Scientist: How does a small helical binder hold a surface that mixes positively charged side chains with greasy and aromatic ones? That is the problem posed by this DUF4890 domain-containing protein from Sphingobacterium.

The target sequence is: MKKALITTAFTLLLSLSLFAQTKPKGIFLHHTKVMDALNMTPEQRTKIIEIRKATDVKVITEDASLSEAEKKKAMTAMYRKRTKEQHEVLTEEQLKKLKQMQADAKKEN

The starting minibinder is: DEDEDEDMILDMLFEAMELLEDIQEEIEEGEDLEALESELNLMIDIIESFTEGSPLSDEDRRFARQILKQLRALRKLLKKAKKKKKKKKKKKKK

Folding the sequences together gives this model.
């Protein structure tokens, strides 16, 4: 039996769980529970997922031709694009509800 | 434009929470800690820049500082996990 390995993993997990007691809950447009809560149409769900796929962080972090400063600029620009495009898929009412869900999540933490 | 940056920053803060979970799981499995450390360092650098240099509401700035605290704590754990892996490789002797 690998009791020492299990104990080490449990100790690390327990330490992170103590931090997680105050950790904010994530609100992600690509998660089904959020899509359901906003009553997204199938077309909206497809667009949200496609935008996330088109704005893949790994394309930037794994690009050896980019300096650290260039990666920072590219990643910032990528997140700006992802947020802008995903919010444009939503109706005004859906976006308002998303903002309320995010505000509630901030308060729970 | 200022509202657009705050929207982007808030979305990034929630993405950082997912990254925290992903790294916690990967530390247990011990696969590719170098790639995760690189992504974590970039995320911290970007969030720090916006927390200090951008017009954020007081509420969003406090939230960003809370997330940064967690990201920095996880960075320390990731460095410790890398040291344990290097010590295990030395015991294997290759």
């Amino acid at each position: 039996m690998k009791k020492a390995l299990i104990t080490t993993a449990f100790t690390l997990l327990l330490s992170l769980s103590l931090f997680a007691q105050t950790k904010p809950k994530g609100i992600f447009l690509h998660h089904t529970k959020v899509m359901d809560a906003l009553n997204m149409t199938p077309e909206q769900r497809t667009k949200i997922i496609e935008i996330r796929k088109a704005t893949d962080v790994k394309v930037i972090t794994e690009d050896a031709s980019l300096s650290e400063a260039e990666k920072k600029k590219a990643m910032t620009a990528m997140y700006r694009k992802r947020t802008k495009e995903q919010h444009e898929v939503l109706t005004e009412e859906q976006l308002k509800k998303l903002k309320q869900m995010q505000a509630d999540a901030k308060k729970e933490n | 434009d200022e509202d657009e940056d705050e929207d982007m920053i808030l979305d990034m803060l929630f993405e950082a929470m997912e990254l925290l979970e992903d790294i916690q799981e990967e530390i247990e499995e011990g696969e590719d800690l170098e790639a995760l450390e690189s992504e974590l360092n970039l995320m911290i650098d970007i969030i720090e820049s916006f927390t200090e240099g951008s017009p954020l509401s007081d509420e969003d700035r406090r939230f960003a500082r809370q997330i940064l605290k967690q990201l920095r704590a996880l960075r320390k754990l990731l460095k410790k996990a890398k040291k344990k892996k290097k010590k295990k490789k030395k015991k294997k002797k290759k």

Colleague: It has to balance charge pairing against nonpolar packing. Every structure and outcome here is computed, with no measured affinity behind it.

Scientist: Does Met43Glu, in the binder's second helix, increase binding, decrease it or leave it unchanged?

Colleague: Predicted binding decreases sharply. Methionine lies against the target's Met75 and Tyr79. Glutamate keeps Tyr79 and hydrogen-bonds to it, but loses Met75. A charged group probably suits this greasy patch poorly.

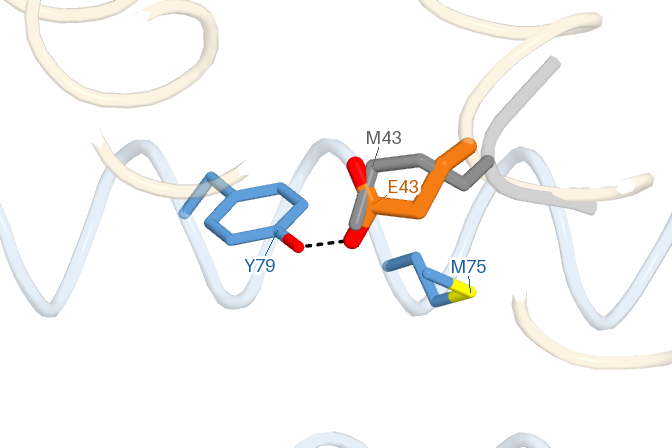
Met43Glu beside target Met75 and Tyr79, with the old side chain gray, the new one orange and target residues blue. These views use one predicted model apiece and draw its polar contacts as dashes; the text follows the consensus of the predictions, so the two can differ.

Scientist: How would you rate Glu21Asp+Glu39Gln: helpful, harmful or neutral?

Colleague: Harmful, by prediction. In the first helix, Asp21 keeps the salt bridge to target Lys23 but no longer packs against it. In the second, Gln39 meets target Val57 just as glutamate does. Neither change can be blamed alone.

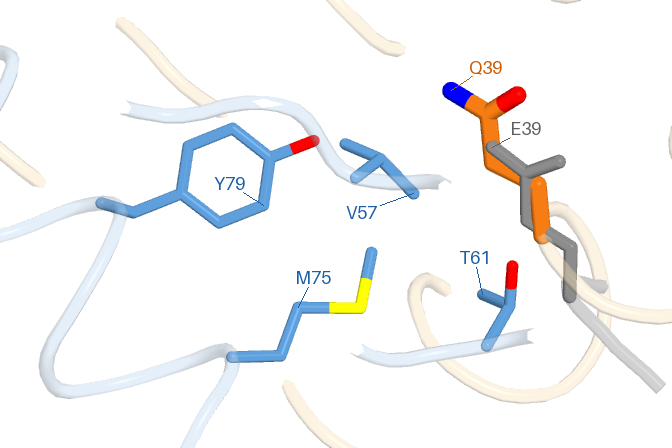
Glu39Gln with target Val57, Thr61, Met75 and Tyr79.

Scientist: Would Met43Lys make the binder better or worse?

Colleague: Worse, in the prediction. Lysine hydrogen-bonds to target Tyr79 but gives up methionine's packing against that ring and Met75. Since either charge does poorly here, I infer that nonpolar contact matters more than a hydrogen bond.

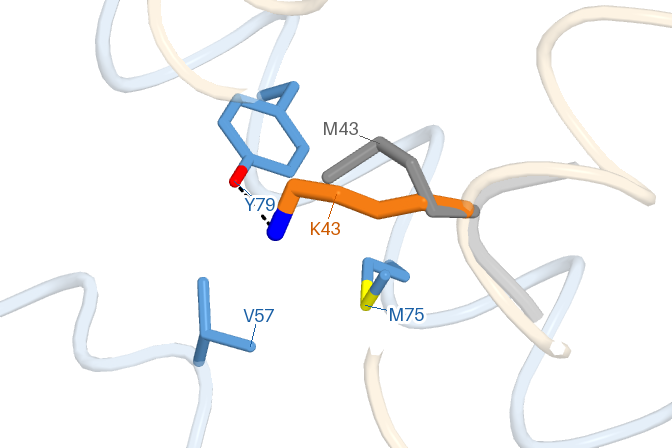
Met43Lys with target Val57, Met75 and Tyr79.

Scientist: What effect does Met12Leu+Glu18Thr have on binding?

Colleague: It is expected to decrease. Both sit in the first helix. Leu12 still meets target Tyr79 and Thr18 still meets target Phe28, but neutral threonine cannot keep the salt bridge to target Arg52. Binder Asp5 also loses its bridge to target Arg80. Those lost pairings may contribute, though the two changes aren't separated.

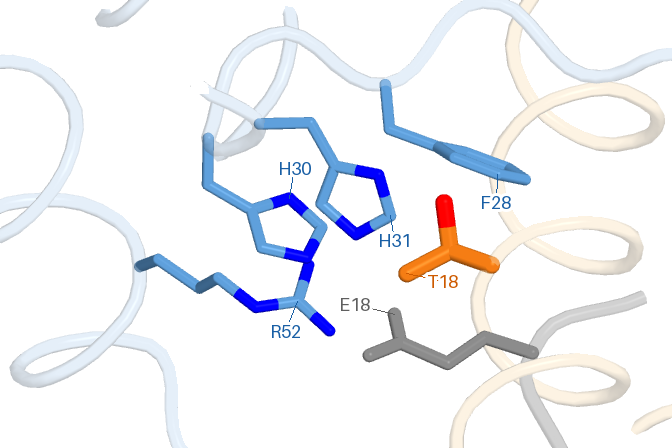
Glu18Thr with target Phe28, His30, His31 and Arg52.

Scientist: Does Glu59Arg, in the third helix, help or hurt?

Colleague: It is predicted to hurt. Glutamate rests against target Lys106 and forms a salt bridge with it, whereas arginine only grazes Lys106 and Lys107. The likely cost is trading an attraction for a positive charge beside two lysines.

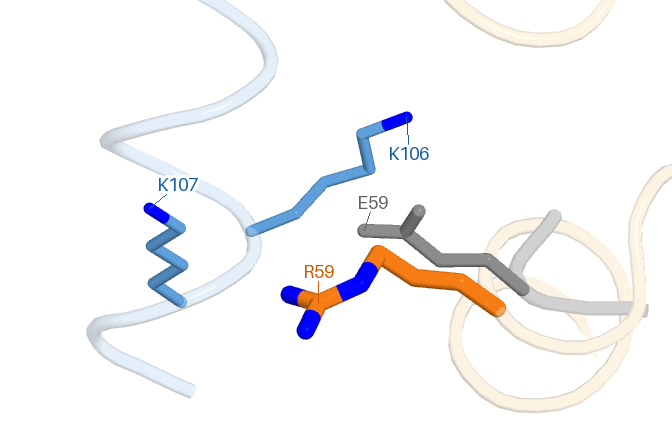
Glu59Arg with target Lys106 and Lys107.

Scientist: Suppose we make Glu18Asn+Asp45Asn. Better or worse?

Colleague: Far worse, as modelled. In the current lead, still the starting design, Glu18 pairs with target Arg52, and Asp45 in the second helix pairs with target Lys72. Amides remove both charges, a plausible cause. The variant has no reliable placement on the target, so its contacts can't be read.

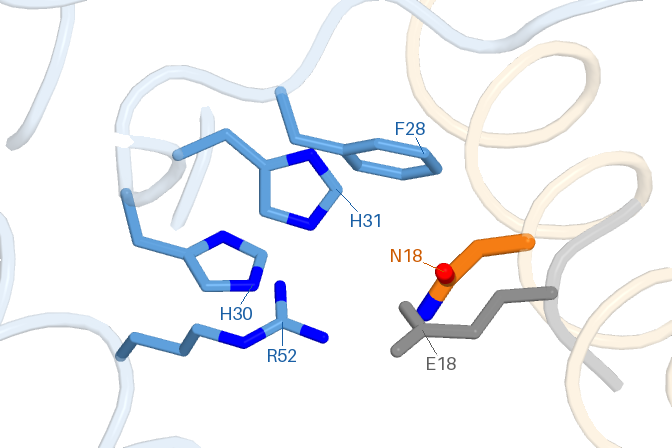
Glu18Asn with target Phe28, His30, His31 and Arg52.

Scientist: Does binding rise, fall or hold with Phe63Glu?

Colleague: Computed binding falls steeply. This third-helix ring lies against target Lys106, and the variant's position becomes uncertain. An acid might seem a natural partner for lysine, but lysine also has a long hydrocarbon stem, which the ring probably covers better.

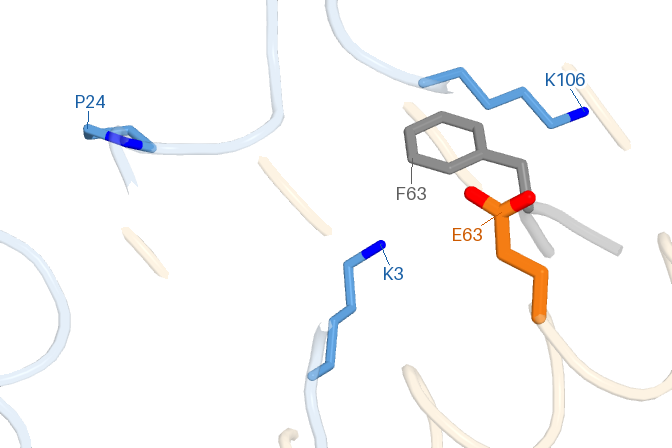
Phe63Glu with target Lys3, Pro24 and Lys106.

Scientist: What is your rating of Ile46Tyr+Phe50Glu?

Colleague: It hurts badly in the prediction. In the second helix, Ile46 fits against target Lys72 and Met75, and Phe50 against target Thr76. The bulkier Tyr46 meets Thr76 instead, while Glu50 only brushes target Arg80. Together they seem to disrupt a well-fitted nonpolar face.

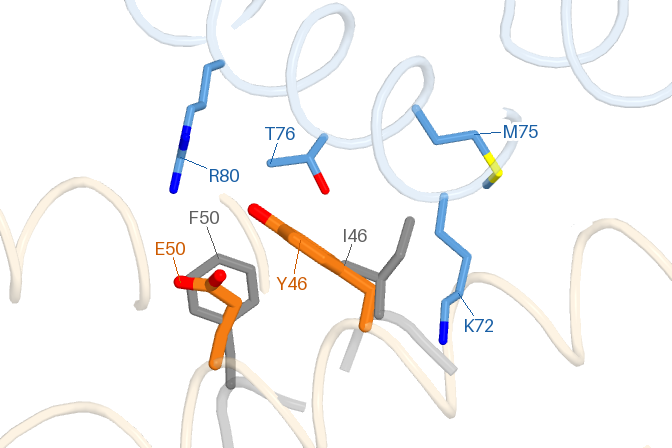
Ile46Tyr+Phe50Glu with target Lys72, Met75, Thr76 and Arg80.

Scientist: Would Asp7His+Leu42Asn bind better or worse?

Colleague: Much worse, computationally. Asp7, in the first helix, touches target His87 and forms a salt bridge with Lys99. Leu42, in the second, nestles against target Lys71, Lys72 and Met75. The variant gives up both an acid and a greasy side chain, and it docks too uncertainly to show which matters more.

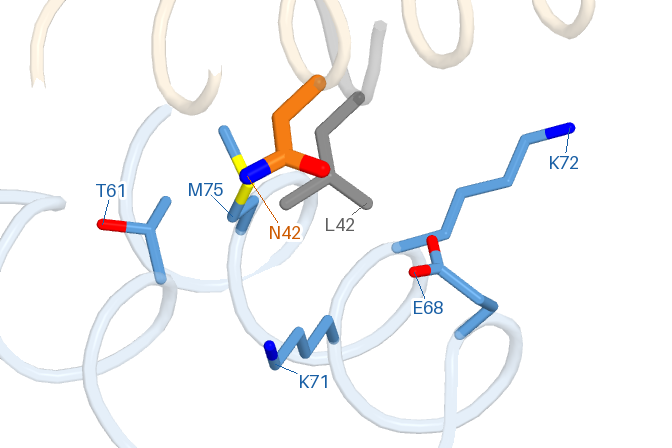
Leu42Asn with target Thr61, Glu68, Lys71, Lys72 and Met75.

Scientist: How would you classify Met12Lys+Glu39Asp?

Colleague: As a large predicted decrease. Met12 normally contacts target Tyr79, and Glu39 reaches target Val57. Lysine brings a positive charge toward an already basic surface, and aspartate has less reach. Either could matter, but no dependable binding arrangement emerges to check against.

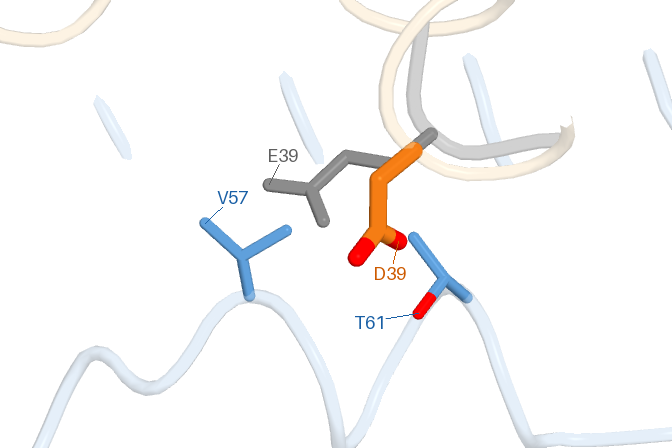
Glu39Asp with target Val57 and Thr61, the variant laid onto the earlier design's pose.

Scientist: Is Leu20Met helpful, harmful or neutral?

Colleague: Helpful, by prediction, and it becomes the current lead. Neither leucine nor methionine at this first-helix position makes a lasting contact with the target, so contacts don't explain the gain. The more flexible methionine might alter how the binder's own helices settle, but that is conjecture.

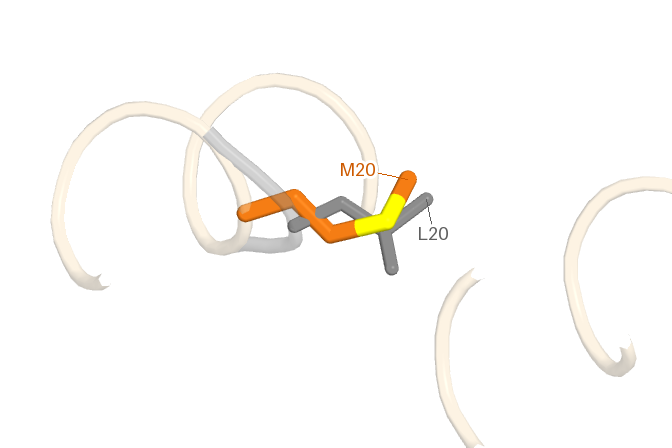
Leu20Met, with no target residue near enough to draw.

Scientist: On that background, would Asp11Val+Leu74Met be better or worse?

Colleague: Better, as modelled, so both changes join Met20 in the current lead. Asp11, in the first helix, hydrogen-bonds to target Thr83, His87 and Gln102, while valine only skims Thr83. Position 74, in the third helix, has no consistent target contact either way. Binder Glu15 gains packing against target Tyr79. Burying an aspartate strips away its water, which may cost more than its hydrogen bonds repay, but neither change earns the credit alone.

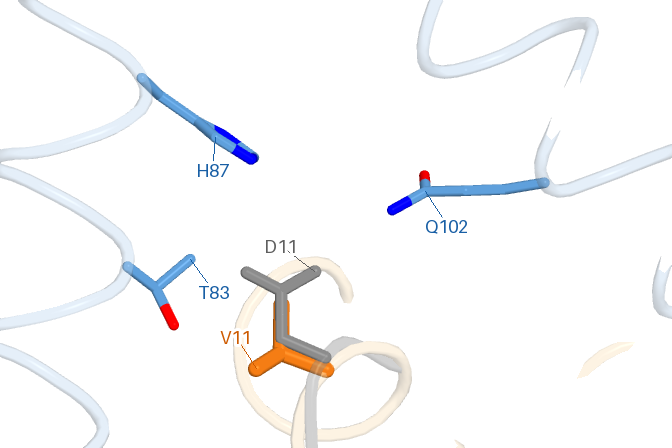
Asp11Val with target Thr83, His87 and Gln102.

Scientist: Does Glu21Asn increase binding, decrease it or leave it unchanged?

Colleague: Predicted binding is about unchanged, so the current lead keeps glutamate. In this lead, Glu21 makes only glancing contact with target Lys23, and asparagine is similarly marginal against Lys23 and Pro24. There seems to be little here to lose.

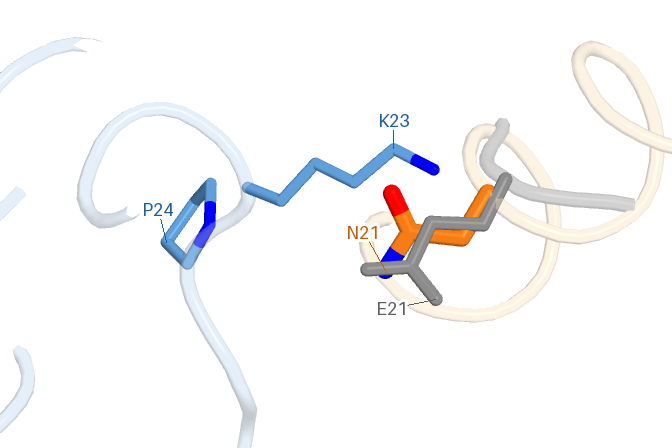
Glu21Asn with target Lys23 and Pro24.

Scientist: Does Phe14Asp help or hurt?

Colleague: It is expected to hurt greatly. From the first helix, the ring spans the target's loop residues Gly26, Ile27 and Phe28 and its helical Gln102 and Ala105. Aspartate offers only a hydrogen bond to Gln102, and binder Leu10 loses its packing too. The ring appears to be an anchor that a small charged group cannot replace.

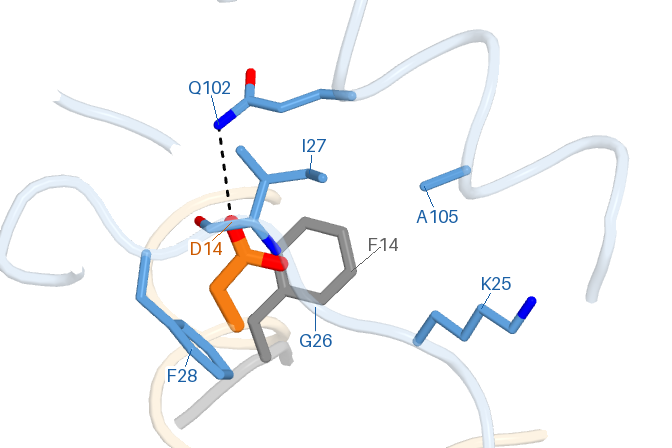
Phe14Asp with target Lys25, Gly26, Ile27, Phe28, Gln102 and Ala105.

Scientist: What if we make Met17Ile+Met43Lys: better or worse?

Colleague: Worse, the prediction says. Met17, in the first helix, lies along target Pro24 and Lys25, while the shorter, branched isoleucine keeps only Pro24. Lys43 contacts and hydrogen-bonds to target Tyr79 but again loses Met75. Met43Lys is unfavorable alone in the starting design, so isoleucine's share is unclear.

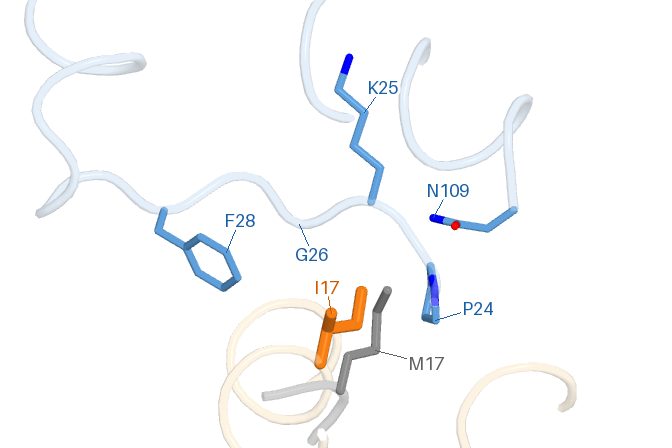
Met17Ile with target Pro24, Lys25, Gly26, Phe28 and Asn109.

Scientist: Which way does Leu10Phe move binding, if at all?

Colleague: Sharply down, by prediction. Leucine, in the first helix, fits against target Gln102 and Lys106, and phenylalanine keeps only Lys106. A helical turn away, binder Phe14 loses target Gly26 and Ile27. The larger ring probably unsettles that neighboring anchor, so being nonpolar isn't enough.

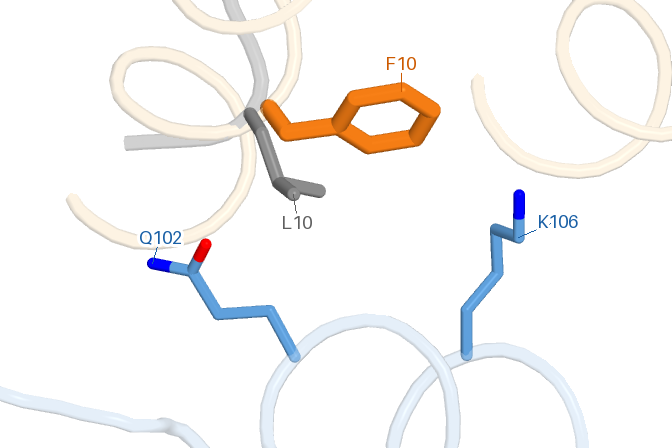
Leu10Phe with target Gln102 and Lys106.

Scientist: Which design is best overall?

Colleague: The one carrying Asp11Val+Leu20Met+Leu74Met. It is predicted to bind far better than the starting design, with a confidently modelled interface.

Its sequence is: DEDEDEDMILVMLFEAMELMEDIQEEIEEGEDLEALESELNLMIDIIESFTEGSPLSDEDRRFARQILKQLRAMRKLLKKAKKKKKKKKKKKKK

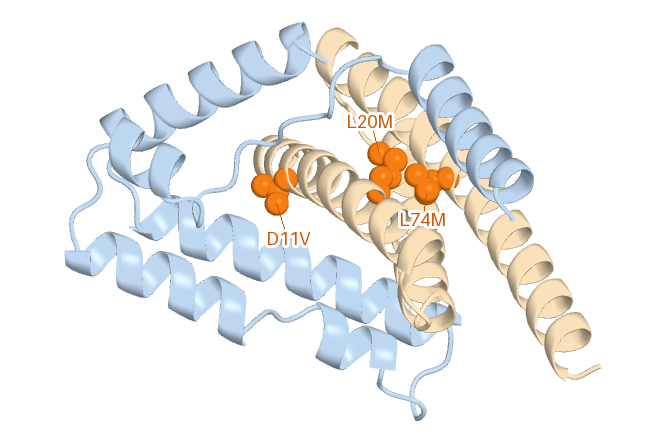
The final complex, with the target pale blue, the binder pale orange and the side chains that differ from the start as orange spheres.

Scientist: So what does this target want from a binder?

Colleague: The predictions favor well-fitted nonpolar contacts supported by acids. The clearest cases are the binder's Phe14 against the target's Gly26 to Phe28 loop, Leu10 and Phe63 against target Lys106, and Met43 against target Met75 and Tyr79. Binder Met12, Leu42, Ile46 and Phe50 extend the packing along the target's Lys71 to Tyr79 stretch, though the evidence for them comes from paired changes.

Among the binder's acids, the predictions favor keeping Glu59 opposite target Lys106. The modelled interface also pairs binder Asp5, Asp7, Glu15 and Asp45 with target Arg80, Lys99, Arg52 and Lys72, respectively. The hydrogen bonds of binder Asp11 appear dispensable, and Glu21 tolerates asparagine.

The predictions argue against charge at binder positions 14, 43 and 63, arginine at 59, and a bulky ring at 10. Above all, they disfavor trading snug nonpolar packing for a lone hydrogen bond.